# Minibinder contacts on the flavin prenyltransferase UbiX

The binder covered a patch of loops and short helical stretches on UbiX, a flavin prenyltransferase from Desulfurobacteriaceae. Exposed hydrophobic side chains lay there among small polar residues and accessible backbone groups, with basic residues nearby. The binder was a 65-residue miniprotein with three helices. All structures and effects on binding described here came from computation, and none was measured in an experiment.

Target sequence: MKRVIVGITGASGSIYGKRIVEVLVANSYLVDIIFSEIGKKVFEYEIGMTVEEFVDSFPREQVTLFSHNDLFALPSSGSYQAIGMIIAPCSAGTLGHIASGTTRNLIHRAADVTLKEKRSLILVLRETPLNRIHIENMLKVNDAGATILPASPGFYGKPQKVDDLVNFVVERALRALTGKEFNLIKNWGE

Starting binder sequence: DPERDNREYAAEIQELVATYSLEERAEVRRNGERALRHHPLPQPRELARRVLRWLDADDRARGYR

Each mutant was compared with the parent sequence, meaning the best design up to that point.

## Helices beside target Thr103, Leu71 and Phe72

The first mutant carried E12Q in helix 1, and its predicted affinity improved. Binder Glu12 had hydrogen-bonded to target Thr103, whereas Gln12 bonded to the backbone of target Gly101. An amide can donate a hydrogen bond where a carboxylate cannot, which may have suited this loop. The edit was carried forward.

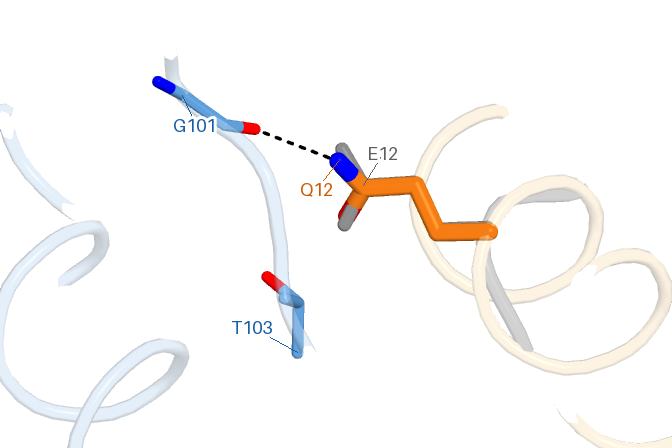
E12Q beside target Gly101 and Thr103, with the old side chain in gray, the new one in orange and target residues in blue. The close-ups each come from a single predicted structure, whose polar contacts are dashed; the discussion ignores those that don't recur across predictions.

For V28F in helix 2 together with V51I in helix 3, the computed verdict was better binding. Both positions touched target Phe72 before and after, and the larger side chains plausibly enclosed its ring more fully, although neither edit could be credited alone. Binder Glu27 lost contact with target Asn69, as did binder Asn31 with Phe72. Both edits joined the parent sequence.

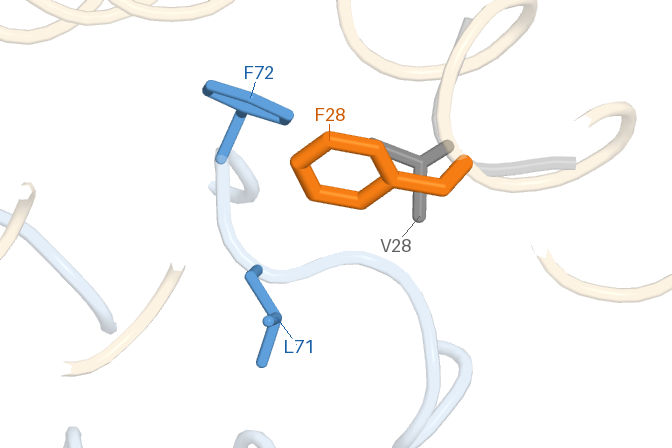
V28F with target Leu71 and Phe72.

With I13L in helix 1, the target was predicted to be held about as tightly as before. Either isomer rested against target Leu71, and added contacts elsewhere, including binder Phe28 with Leu71, brought no clear benefit. Ile13 stayed.

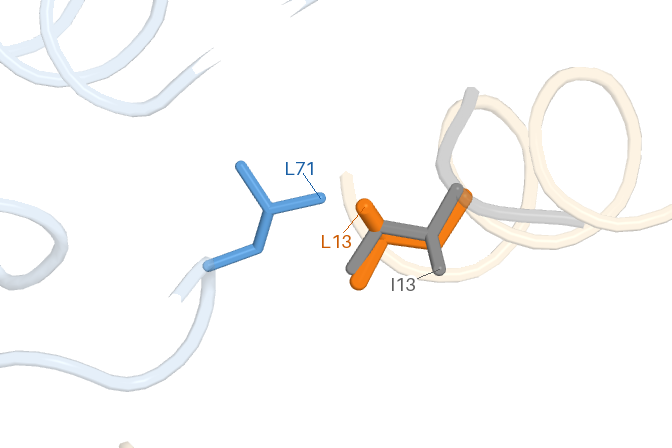
I13L next to target Leu71.

The binder was next altered by E33Q in helix 2, which left its modelled grip much as it was. Neither side chain made lasting contact with the target, probably explaining why the charge mattered little. The edit was not kept.

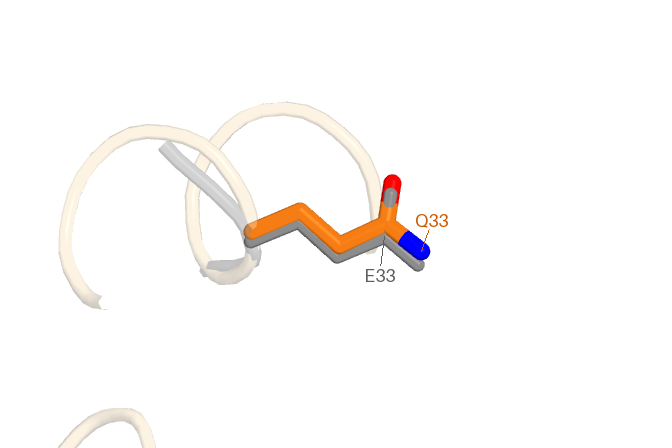
E33Q, with no target residue close enough to be drawn.

## Along the target segment from Asn69 to Ser77

Predicted affinity rose with H39S, in the loop after helix 2. Binder His39 had bonded to the backbone of target Phe72 and leaned on target Leu74, while Ser39 only grazed Leu74. Elsewhere, binder Asn31 regained Phe72 and hydrogen-bonded to the backbone of target Asn69, and binder Gln43 bonded to target Ser77. The smaller residue may have let its neighbours settle more favorably. Ser39 entered the parent sequence.

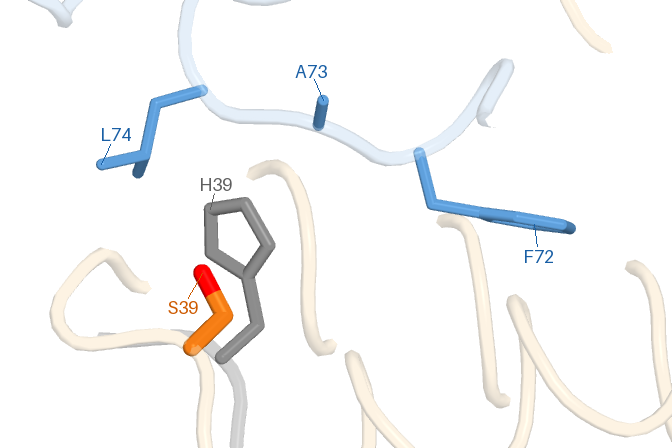
H39S with target Phe72, Ala73 and Leu74.

The verdict on P44L, in helix 3, was that computed binding held steady. Binder Pro44 lay against target Ser77, and leucine reached target Leu74 as well. That extra hydrophobic contact gave no evident advantage, so proline remained.

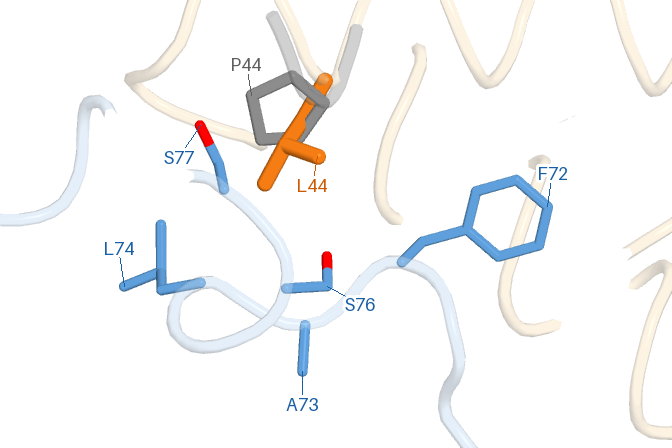
P44L near target Phe72, Leu74, Ser76 and Ser77.

A binder adopting N31L in helix 2 was expected to hold the target about equally well. Leucine gave up the hydrogen bond to the backbone of target Asn69 but touched Asn69, Asp70 and Phe72, while binder Phe28 reached target Leu71. Added packing may have offset the lost bond. Asn31 was retained.

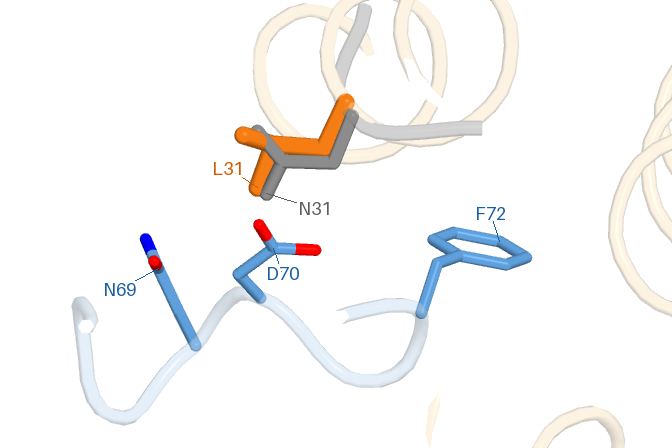
N31L with target Asn69, Asp70 and Phe72.

Combining Q12S in helix 1 with L47I in helix 3 loosened the predicted grip. Binder Ser12 lost the backbone bond to target Gly101, while Ile47 still met target Phe72. Serine was probably too short to reach, but altered branching at position 47 could also have contributed. Neither edit was kept.

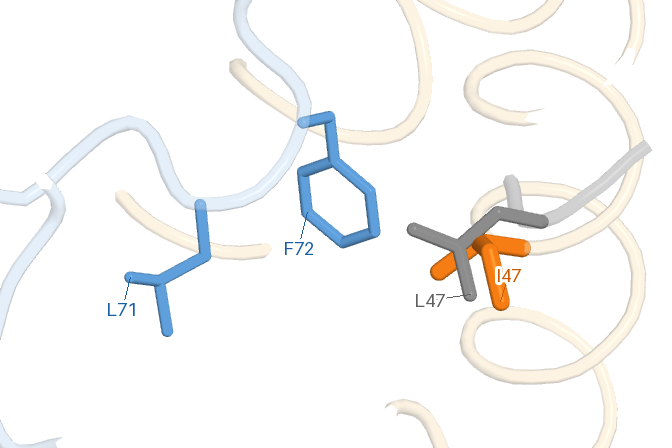
L47I with target Leu71 and Phe72.

## Around the ring of target Phe72

Predicted affinity fell sharply with G32K in helix 2. Binder Gly32 had only brushed target Phe72. The mutant could not be placed reliably on the target, so its contacts were unknown, but a long, charged side chain may have intruded on space that glycine left for the ring. Glycine stayed.

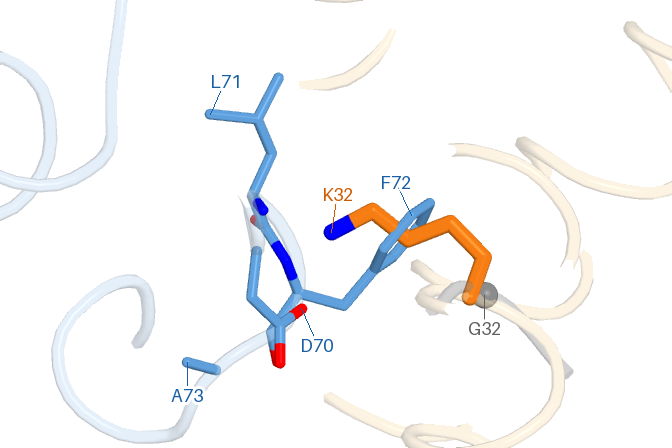
G32K laid onto the earlier design's pose, with target Asp70, Leu71, Phe72 and Ala73.

For A48V in helix 3, the computed verdict was much worse binding. Valine touched target Phe72 as alanine had, but binder Asn31 and Ala35 both lost the ring, suggesting that the added bulk displaced it from helix 2. A new hydrogen bond from binder Glu27 to target Asn69 did not compensate, and the edit was dropped.

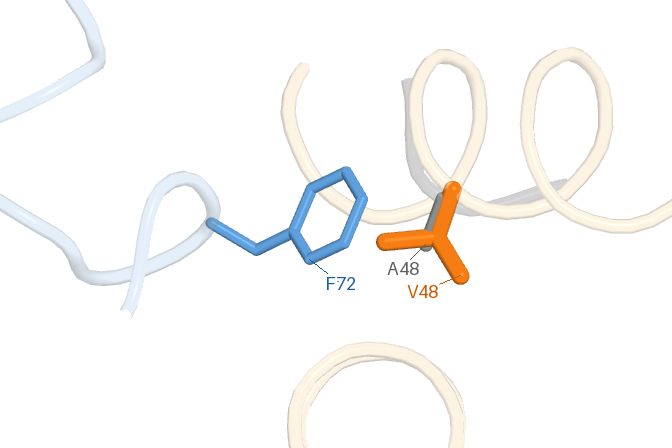
A48V beside target Phe72.

With L16S in helix 1 and F28H in helix 2, the target was expected to be held far more weakly. Binder Leu16 had lain along target Arg104, whereas serine scarcely reached Arg104 or Thr103. Binder His28 kept target Phe72 and added Leu71. Both edits reduced hydrophobic character, a plausible cost that could not be divided between them. The parent sequence stood.

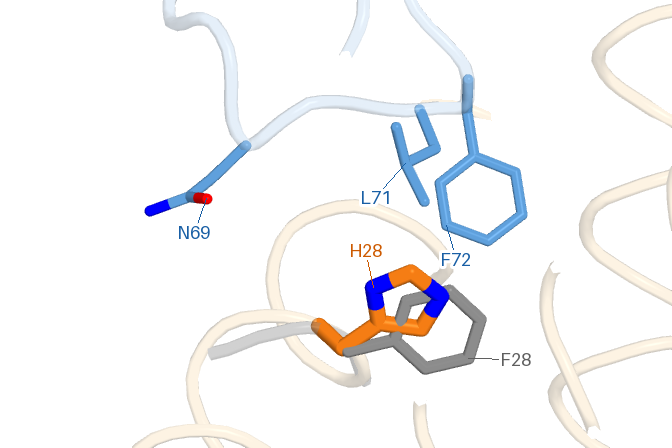
F28H with target Asn69, Leu71 and Phe72.

Altering helix 2 by A35F greatly loosened the modelled grip. Binder Ala35 had touched target Phe72, and phenylalanine extended to Ala73 and Leu74. Despite some gains elsewhere, binder Tyr9 lost its packing against target Leu71, binder Pro40 left Leu74, and binder Asn31 lost its bond to target Asn69. The large ring seemed to unsettle the wider interface, and it was not kept.

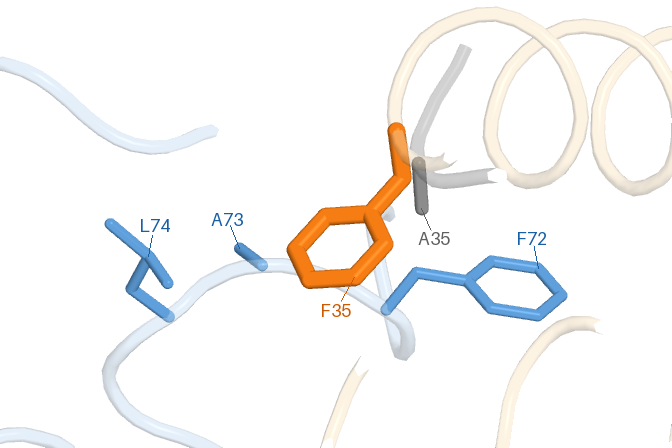
A35F with target Phe72, Ala73 and Leu74.

## Target Tyr80 and the basic residues

Predicted affinity was essentially unaltered by L41I, in the binder loop. Leucine had contacted target Leu74 and Tyr80, and isoleucine kept both while adding Ser79. This position apparently accepted either hydrophobic shape, and Leu41 remained.

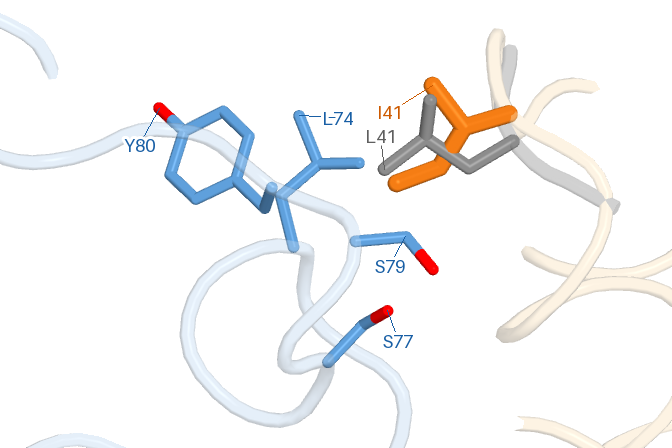
L41I with target Leu74, Ser77, Ser79 and Tyr80.

The verdict on D5W with L16Y, both in helix 1, was a large loss of computed binding. Binder Asp5 had formed salt bridges with target Arg109 and Lys116, whereas tryptophan simply lay against them and Val113. Binder Tyr16 kept target Arg104 and bonded to the backbone of Thr103, but some packing at target Leu71 and Phe72 disappeared. Lost charge pairing was a likely cost, though neither edit was tested alone. Both were discarded.

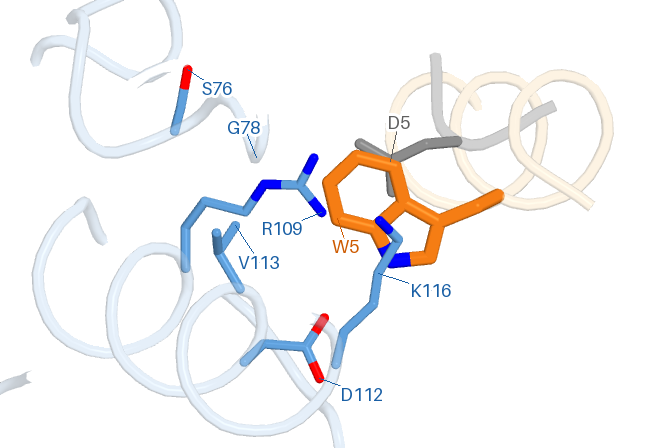
D5W among target residues including Arg109, Val113 and Lys116.

With L16R alone, the binder was predicted to hold the target more weakly. Arginine still touched target Arg104 but brought a like charge close to it, and binder Asn31 lost its backbone bond to target Asn69. Repulsion probably made it a poorer neighbour than leucine, which was retained.

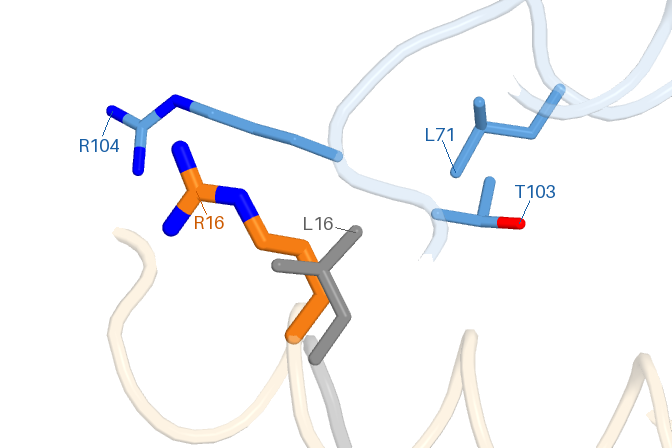
L16R with target Leu71, Thr103 and Arg104.

## The target loops at Gly101 and Asn69

The binder was then altered by Q12L in helix 1 and L47V in helix 3, and its computed grip slackened greatly. Binder Leu12 could not supply the hydrogen bond to target Gly101 and only skimmed Thr103. The shorter Val47 still met target Phe72. The lost bond, thinner packing or both may have been responsible, and neither edit was carried forward.

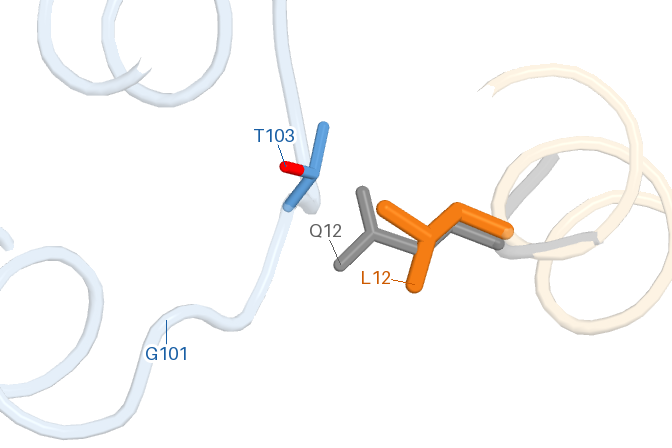
Q12L beside target Gly101 and Thr103.

Predicted affinity was severely compromised by Y9N in helix 1 with E27D in helix 2. Binder Tyr9 had bonded to the backbone of target Leu71 and contacted Leu71, Ser76 and Arg109, of which asparagine kept only Arg109. Binder Asp27 lost glutamate's contact with target Asn69. Both replacements appeared too short, though their separate costs were unknown. The parent sequence was unchanged.

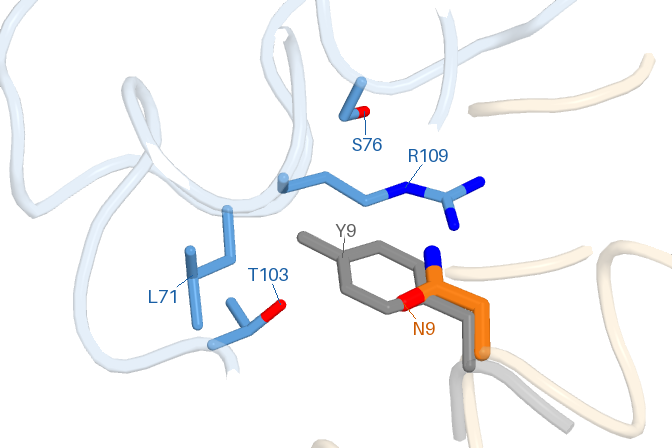
Y9N with target Leu71, Ser76, Thr103 and Arg109.

For F28K in helix 2, the modelled verdict was far weaker binding. Lysine still touched target Phe72 and bonded to the backbone of target Asn69, while binder Asn31 lost its own bond there. A flexible, charged chain was presumably a poor substitute for an aromatic ring beside Phe72. The edit was dropped.

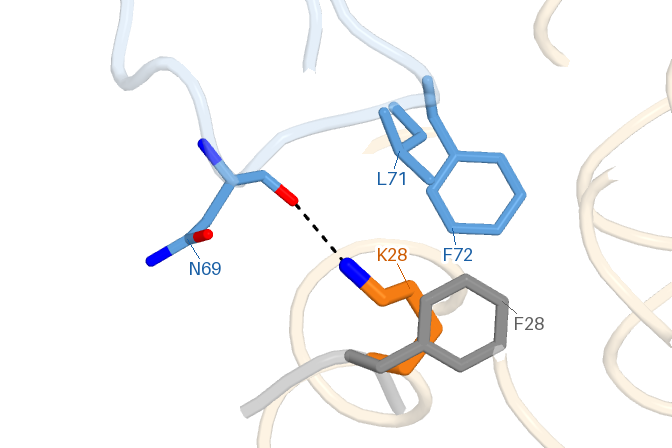
F28K with target Asn69, Leu71 and Phe72.

## The interface as a whole

The best design carried E12Q, V28F, H39S and V51I, and its predicted binding was far better than that of the starting binder.

Final binder sequence: DPERDNREYAAQIQELVATYSLEERAEFRRNGERALRHSPLPQPRELARRILRWLDADDRARGYR

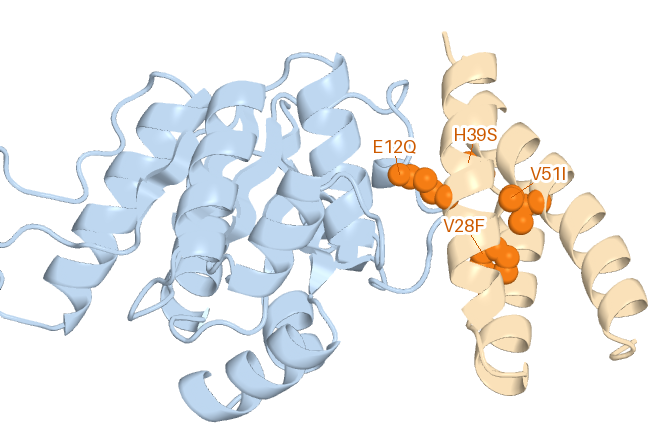
The final complex, with the target in pale blue, the binder in pale orange and side chains that differ from the start as orange spheres.

The predictions favored a close-fitting hydrophobic pocket around target Phe72, lined by binder Phe28, Leu47 and Ile51, with small residues at Gly32, Ala35 and Ala48. Enlarging any of those small residues, or placing lysine at position 28, was very costly even when new contacts appeared.

On binder helix 1, they favored acidic Asp5 facing target Arg109 and Lys116, Tyr9 combining ring packing with a bond to the target backbone, an amide at position 12 reaching target Gly101, and uncharged, aliphatic Leu16 beside target Arg104. Support for Asp5 and Tyr9 came from paired edits and was therefore less certain. Serine was preferred to histidine at binder position 39, while positions 13, 31, 33, 41 and 44 tolerated the replacements tried. The changes the predictions argued against were crowding the Phe72 pocket, putting positive charge beside Arg104, and shortening the helix 1 side chains that reached the target backbone.